Remodeling a nanobody against a Mycenaceae DRBM domain-containing protein

The starting design was a 124-residue nanobody (VHH) that sat against its target mainly through its first binding loop, CDR1. The target was a DRBM domain-containing protein from Mycenaceae, possibly just one domain of it. All structures and changes in binding described here were computed, not measured.

Target sequence: MASSVTRMNNYLQSKGQAHLLSWSESSSGPSNQIAWTIQCKVDGDVLGTGVADTKASAREAAASQALQTLGL

Starting nanobody: QVQLVESGGGLVQAGGSLRLSCAASGRTYFVQAMGWFRQAPGKEREFVAAIKWIDGSTYYADSVKGRFTISRDNAKNTVYLQMNSLKPEDTAVYYCAAPIGHIDIRSPEAKLYWGQGTQVTVSS

Structure prediction before any mutation:
């Protein structure tokens, strides 16, 4: 089963738009309770946001939300 | 949000060919299918052809099968309608369309983005 990040890349690649995919990331909280916030963006549009205790989990959550936004 | 611009229409003799183009712009990552409809004078707009973006599946009205071919150019966000063996009954304004949301472009419930249309006239 492909990850949501992989599915986002594949979808945009099928449309010749993979280059429009970008991510923002920020963190907050004390060093023992870091919260990562990641946004999945296409052509500057935020399509999903994820918050998690690791970058990888936050990225996957953001991608999952972006897929829902696109109706996929 | 999504704009569709058609081109390539004109006057052609029966038996001839034309190639229509439809360029999509704006938030095209929301566009999962594109297609063509046509409307002859005094008639209702009718489905001609469509292509799904993800798998490239194509669909045609029975009246154009074997004569028309829809294709896409991913890099240009453009679809094409190659119309061969044209007949006078193909005379119409041809409209590019794309569904809003995840719905079949042929569905009567589909809400569609529309282009402004391009005239195709086939003379005998």
């Amino acid at each position: 089963m492909a990850s949501s990040v992989t599915r986002m890349n594949n979808y945009l690649q099928s449309k010749g738009q993979a280059h429009l995919l970008s991510w923002s990331e920020s963190s907050s909280g004390p060093s023992n309770q870091i919260a990562w916030t990641i946004q999945c963006k296409v052509d500057g549009d935020v399509l999903g946001t994820g918050v998690a205790d690791t970058k990888a989990s936050a990225r996957e959550a953001a991608a999952s939300q972006a897929l829902q936004t696109l109706g996929l | 949000q999504v704009q569709l611009v058609e081109s390539g229409g004109g006057l052609v003799q029966a038996g001839g060919s034309l190639r229509l183009s439809c360029a999509a712009s704006g938030r095209t990552y929301f566009v999962q299918a594109m297609g063509w409809f046509r409307q002859a004078p005094g008639k209702e707009r009718e489905f001609v052809a469509a292509i799904k973006w993800i798998d490239g599946s194509t669909y045609y009205a029975d009246s154009v099968k074997g004569r028309f071919t829809i294709s896409r150019d991913n890099a240009k966000n453009t679809v094409y309608l190659q119309m061969n063996s044209l007949k006078p009954e193909d005379t119409a304004v041809y409209y590019c369309a794309a569904p809003i949301g995840h719905i079949d472009i042929r569905s009567p419930e589909a809400k569609l983005y529309w282009g402004q249309g391009t005239q195709v006239t086939v003379s005998s």

Numbering runs sequentially along each chain, without an antibody scheme. The nanobody's CDR1, from Arg27 to Gln32, reached the target's helical residues Tyr11, Lys15, Gln17, Thr69 and Leu70, its strand residues Val42, Asp45 and Leu47, and its terminal Leu72. From CDR2, Trp53 and Ile54 rested on the target's Lys15 and Tyr11, while framework Asn74 met the target's Ser14 and Lys15. Every replacement below was made in the nanobody, starting from the best design so far.

Candidate 1. The replacements were p.Phe30Leu in CDR1 and p.Trp53Tyr in CDR2. Phe30 had packed against the target's Thr69 and Leu70, and Trp53 against its Lys15. With both installed, the nanobody was predicted to be an inferior binder, and the starting design was kept. No reliable pose emerged. Both side chains had shrunk, perhaps costing packing surface, but their effects could not be separated.

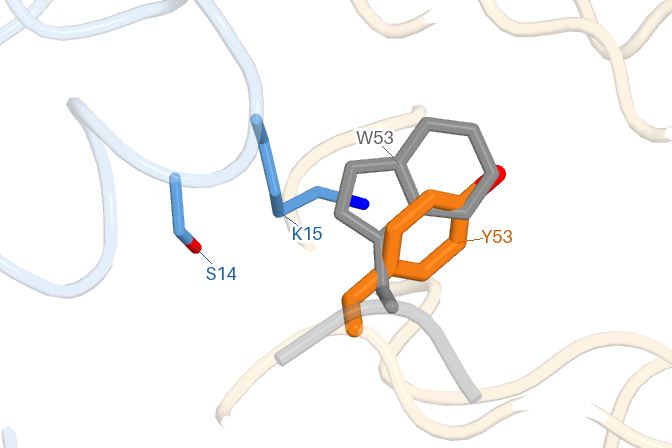
The p.Trp53Tyr site near target Ser14 and Lys15, with the old side chain gray, the new one orange and target residues blue. These views use one predicted model apiece and draw its polar contacts as dashes; some don't hold up in repeat predictions, and the text doesn't count them.

Candidate 2. This candidate combined p.Arg27Lys and p.Tyr29Asn. Arg27 had formed a salt bridge with the target's Asp45. Tyr29 had lain against the target's Val42, Asp45 and Leu47, hydrogen bonding to Asp45 and, through its own backbone, to Tyr11. Modeling suggested that the pair greatly loosened binding, and it was discarded. The nanobody could not be placed with confidence. Lysine preserves the positive charge, so losing the ring from a largely hydrophobic patch was the likelier cause.

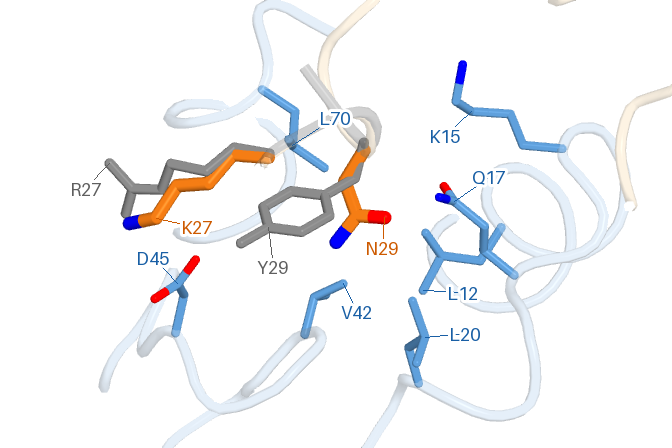
The p.Tyr29Asn and p.Arg27Lys variant laid onto the earlier pose, near target Leu20, Val42 and Asp45.

Candidate 3. Here p.Tyr29Ser was paired with p.Pro99Leu. Tyr29 had covered the target's Val42, Asp45 and Leu47, whereas Pro99, in CDR3, had no consistent target contact. What the pair produced was much weaker predicted binding, and it was dropped. The pose was uncertain. Serine keeps a hydroxyl but cannot cover the surface a ring does, and removing proline may also have relaxed CDR3.

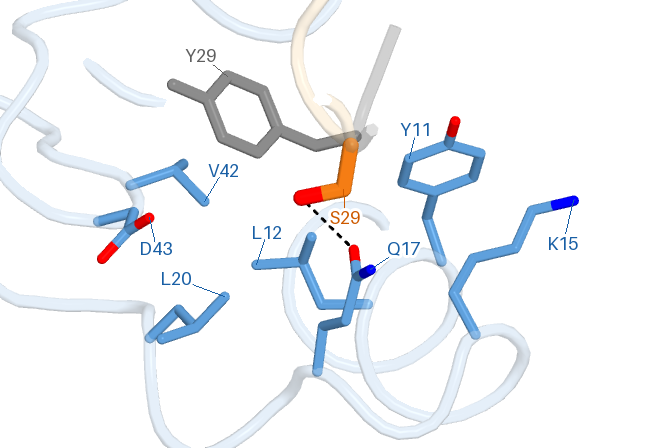
The p.Tyr29Ser site among target Tyr11, Leu20, Val42 and Asp43.

Candidate 4. The replacements were p.Tyr29Trp and p.Ile54Val. Tyr29 had occupied the same patch, and Ile54 had leaned on the target's Tyr11. The pair amounted to a predicted upgrade and became the best design so far. Trp29 kept the backbone bond to Tyr11 and packed against the target's Leu20, Val42, Asp43 and Asp45, giving up Leu47 and the hydrogen bond to Asp45. The nanobody's Phe30 picked up Leu47, and Val54 still touched Tyr11. The broader indole plausibly filled the patch better, although valine may have contributed.

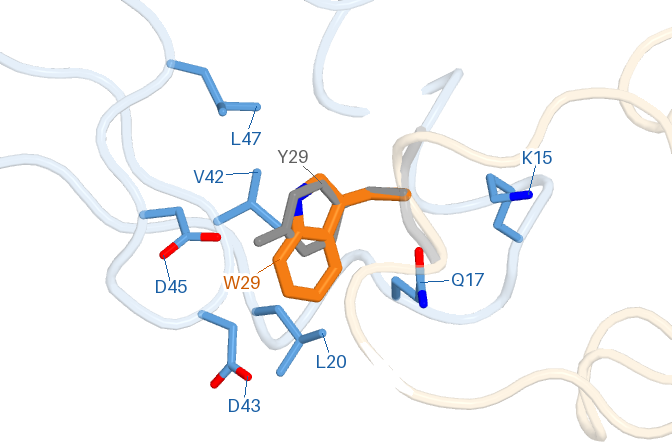
The p.Tyr29Trp site with target Leu20, Val42, Asp43, Asp45 and Leu47.

Candidate 5. This candidate carried p.Phe30Ile and p.Val54Tyr. Phe30 had contacted the target's Leu47, Thr69 and Leu70, and Val54 its Tyr11. Predicted affinity went sharply down, and candidate 4 was retained. With no dependable pose, the cause remained open: branched isoleucine may have fitted poorly where a flat ring had been, or tyrosine may have crowded position 54.

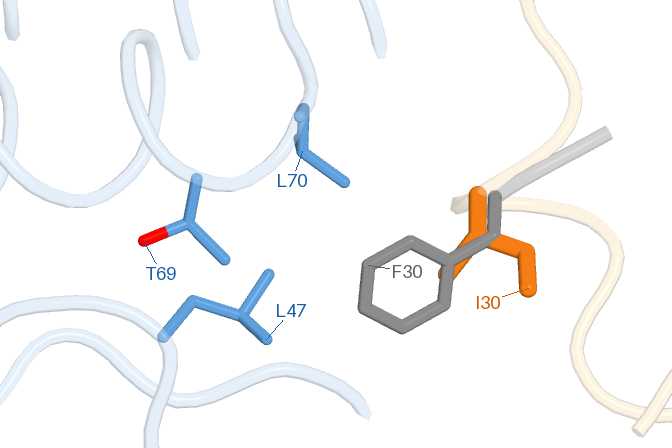
The p.Phe30Ile site beside target Leu47, Thr69 and Leu70.

Candidate 6. The replacements p.Val31Tyr and p.Gln32Leu altered the end of CDR1. The backbone of Val31 had bonded to the target's Lys15. Gln32, in the best design so far, had packed on the target's Tyr11 and hydrogen bonded to its Leu70 backbone. This variant was expected to bind far more weakly and was set aside. Its placement was unresolved. Leucine cannot make glutamine's side-chain hydrogen bonds, and a bulky ring at 31 may have disturbed the loop.

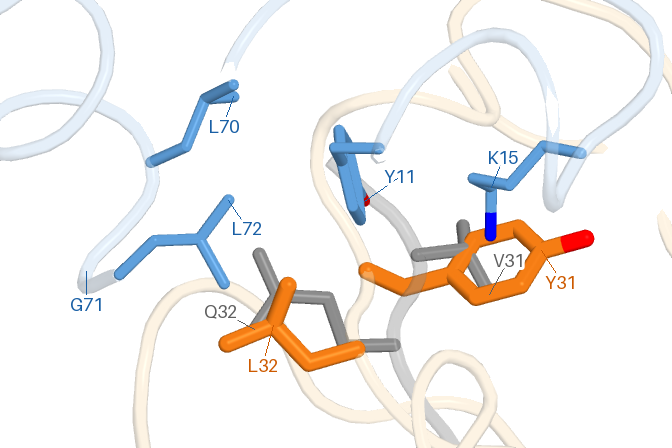
The p.Gln32Leu and p.Val31Tyr sites near target Tyr11, Lys15 and Leu70.

Candidate 7. Here p.Arg27Lys accompanied p.Phe30Tyr. Arg27 had paired with the target's Asp45, and Phe30 had rested on its Leu47, Thr69 and Leu70. With these installed, the nanobody was predicted to be a superior binder, and both were carried forward. Lys27 maintained the salt bridge. Tyr30 kept Leu47 and Leu70, left Thr69 and added a hydrogen bond to Asp45. The nanobody's Gln32 gained a hydrogen bond to the target's Tyr11, while its Trp29 no longer touched Asp45. A ring tipped with a hydroxyl seemed suited to leucines bordered by an acid, though neither replacement was tested alone.

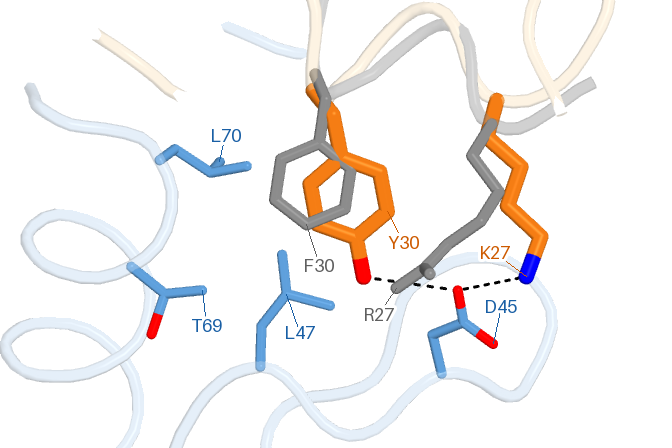
The p.Phe30Tyr and p.Arg27Lys sites with target Asp45, Leu47 and Leu70.

Candidate 8. The replacements were p.Lys27Ser and p.Tyr30Asn. Both old residues had engaged the target's Asp45, and Tyr30 had also covered its Leu47 and Leu70. The calculation suggested greatly loosened binding, so candidate 7 stood. No trustworthy pose was found. These short, neutral side chains probably sacrificed both the charge pairing and the hydrophobic cover.

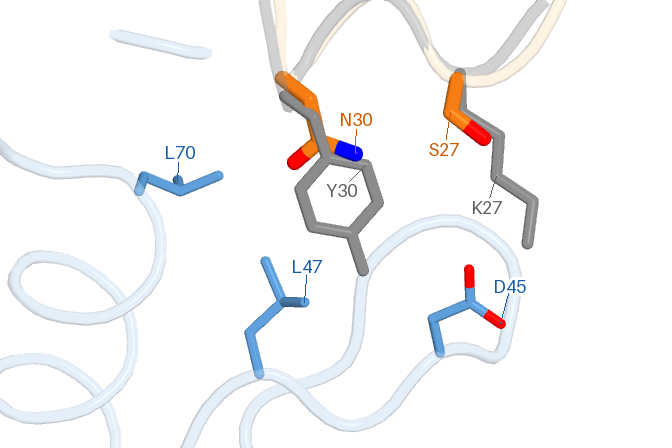
The p.Tyr30Asn and p.Lys27Ser sites near target Asp45, Leu47 and Leu70.

Candidate 9. The single replacement p.Val31Thr changed a residue whose backbone had bonded to the target's Lys15. What it produced was weaker predicted binding, and valine stayed. Thr31 kept that bond and added another backbone bond to the target's Tyr11, so the contacts did not explain the decline. Since the two residues are similar in shape, the position may prefer a nonpolar side chain.

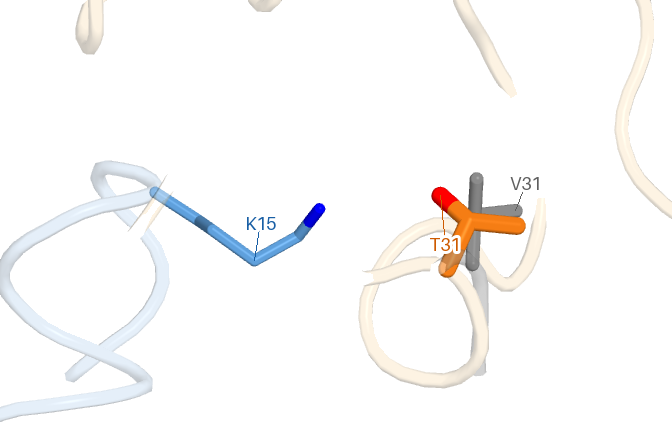
The p.Val31Thr site beside target Lys15.

Candidate 10. This candidate joined p.Gly26Ala to p.Thr28Leu. Gly26 had made no lasting target contact. Thr28 had hydrogen bonded to the target's Gln17 and, through its backbone, to Lys15. The pair was a large predicted downgrade and was not kept. The complex could not be modeled confidently. Leucine lacks the hydroxyl suited to Gln17, and alanine may have restricted a backbone shape that glycine allowed.

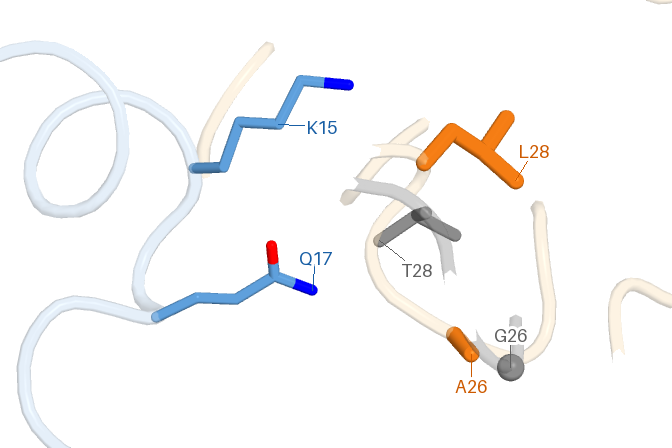
The p.Thr28Leu and p.Gly26Ala variant laid onto the earlier pose, near target Lys15 and Gln17.

Candidate 11. The replacements were p.Tyr30Arg and, in CDR3, p.His102Ser. Tyr30 had bonded to the target's Asp45 and packed on its Leu47 and Leu70, while His102 had touched its Gly71. Computed affinity went down, leaving candidate 7 in place. Arg30 formed a salt bridge with Asp45 but lost both leucines. Ser102 still met Gly71, and the nanobody's Gln32 added packing on the target's Tyr11 and Leu72. The new charge pair apparently did not repay the lost ring, although serine may have shared the cost.

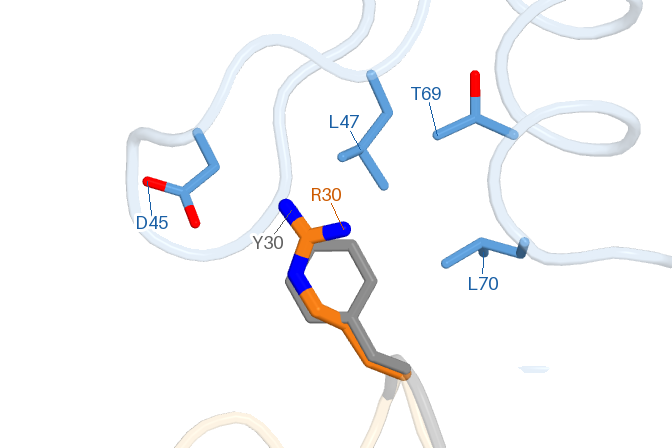
The p.Tyr30Arg site with target Asp45, Leu47 and Leu70.

Candidate 12. Here p.Thr28Ser was combined with p.Val54Leu. Thr28 had bonded to the target's Lys15 and Gln17, and Val54 had packed on its Tyr11. This variant was expected to bind more weakly and was dropped. Ser28 preserved both bonds, but Leu54 only grazed the target's Tyr11 and Ser14. The nanobody's Tyr30 lost its bond to Asp45, while its Trp29 gained packing on Gln17 and its Val31 a backbone bond to Tyr11. Poorer seating at 54, or a loop shifted by the loss of threonine's methyl, could have been responsible.

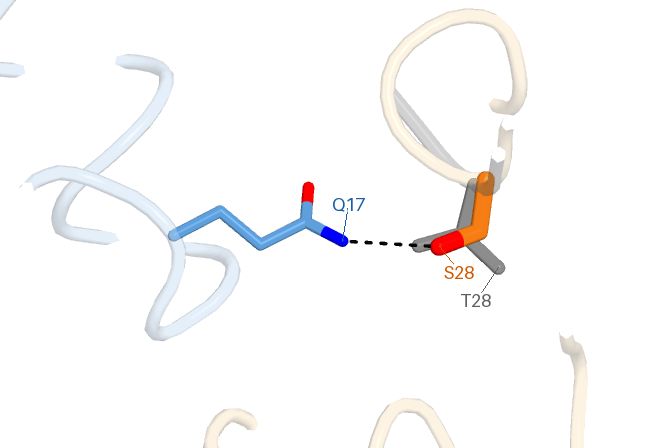
The p.Thr28Ser site beside target Gln17.

Candidate 13. The replacements were p.Gly26Met and p.Trp29Gln. Gly26 had no regular partner, whereas Trp29 had packed on the target's Leu20, Val42 and Asp43 and made a backbone bond to its Tyr11. With both installed, the nanobody was predicted to be a far inferior binder, and neither was kept. No convincing pose remained. As with asparagine and serine, a polar side chain at 29 probably left the hydrophobic patch uncovered, though losing glycine may also have mattered.

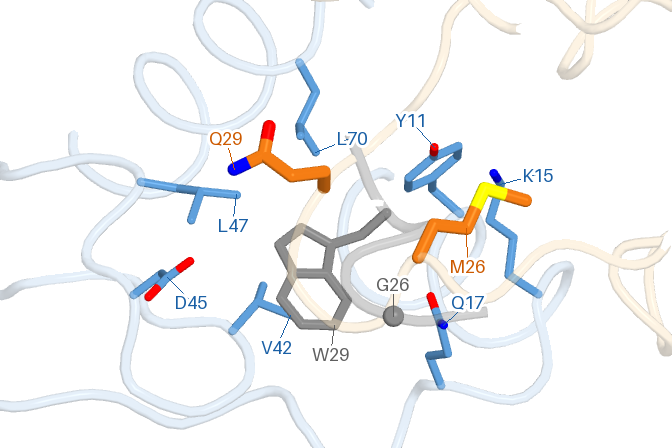
The p.Trp29Gln and p.Gly26Met variant laid onto the earlier pose, near target Tyr11, Val42 and Asp45.

Candidate 14. The lone replacement p.His102Leu changed the CDR3 residue resting on the target's Gly71. The modeled complex suggested that it tightened binding, and this became the best design so far. Leu102 touched the same glycine, so no new partner explained the gain. A nonpolar side chain may simply sit more favorably against this stretch of backbone.

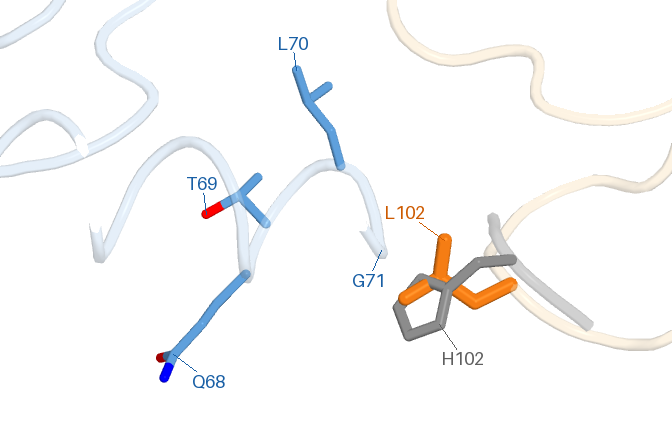
The p.His102Leu site near target Gln68, Thr69, Leu70 and Gly71.

Candidate 15. The replacement p.Trp53Gln removed the CDR2 ring that had lain against the target's Lys15. What it produced was essentially unaltered predicted binding, and tryptophan was retained. Gln53 scarcely reached Lys15, and the nanobody's Thr28 and Val31 lost their backbone bonds to that lysine. These contacts evidently counted for little here, or were offset in some unseen way.

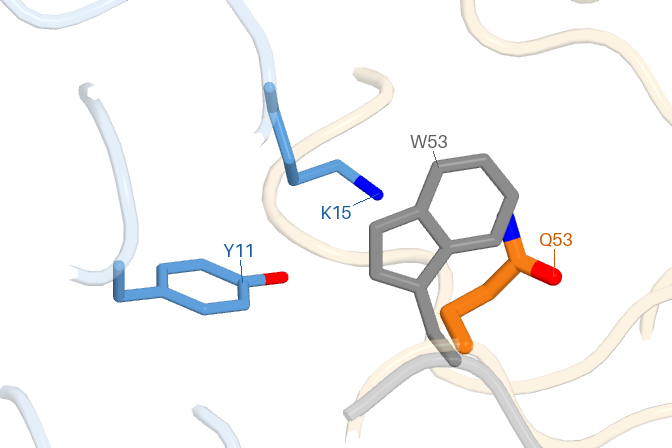
The p.Trp53Gln site near target Tyr11 and Lys15.

Candidate 16. This candidate carried p.Tyr30Lys and p.Gln32Arg. Tyr30 had engaged the target's Asp45, Leu47 and Leu70. Gln32 had packed on the target's Tyr11 and hydrogen bonded to it and to the Leu70 backbone. The pair was a severe predicted downgrade and was discarded. The pose could not be established. Two long, charged side chains probably fitted poorly where a ring and a neutral amide had been.

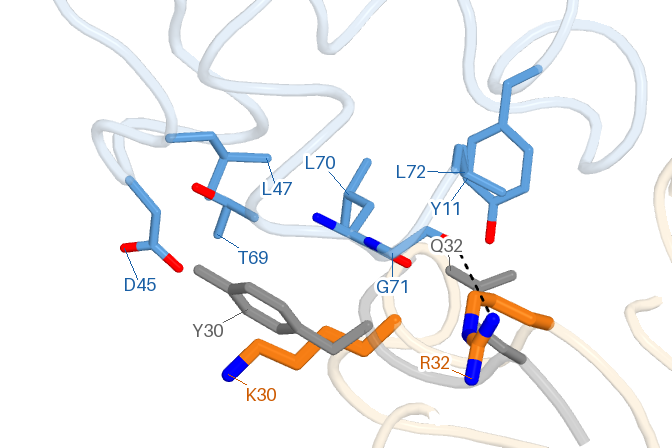
The p.Gln32Arg and p.Tyr30Lys sites with target Tyr11, Asp45, Leu47 and Leu70.

The best design overall was candidate 14, carrying p.Arg27Lys, p.Tyr29Trp, p.Phe30Tyr, p.Ile54Val and p.His102Leu. It was predicted to bind far better than the starting design, with a confidently modeled interface in which framework Asn77 also bonded to the target's Lys15 backbone.

Final nanobody: QVQLVESGGGLVQAGGSLRLSCAASGKTWYVQAMGWFRQAPGKEREFVAAIKWVDGSTYYADSVKGRFTISRDNAKNTVYLQMNSLKPEDTAVYYCAAPIGLIDIRSPEAKLYWGQGTQVTVSS

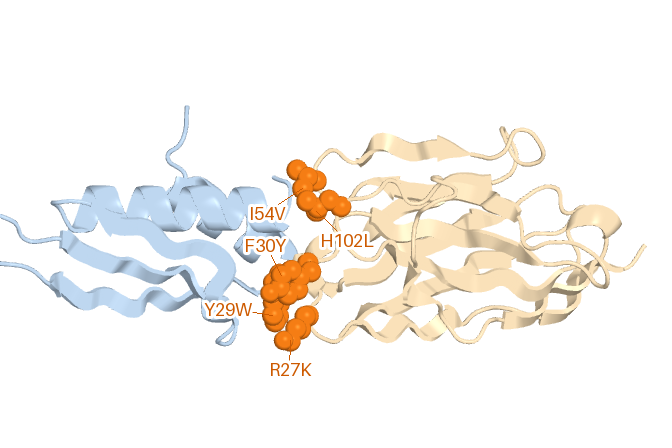
The whole final complex, with the target pale blue, the nanobody pale orange and side chains that differ from the start as orange spheres.

For this target, the predictions favor an interface carried by nanobody positions 27 to 32, centered on two aromatic residues: tryptophan at 29 against the target's Leu20, Val42 and Asp43, and tyrosine at 30 covering its Leu47 and Leu70 while bonding to Asp45. Around them, they favor a positive charge at 27 for the target's Asp45, threonine at 28 for its Gln17, nonpolar valine at 31, and glutamine at 32 between its Tyr11 and Leu70. Outside CDR1, they favor compact valine at 54 on the target's Tyr11 and leucine at 102 on its Gly71, while position 53 tolerates glutamine as well as tryptophan.

The predictions argue against nonaromatic residues at 29 or 30, threonine or tyrosine at 31, leucine at 28, leucine or arginine at 32, leucine or tyrosine at 54, and replacing Gly26. Only positions 31, 53 and 102 were tested singly, so most of these preferences are inferences from paired replacements.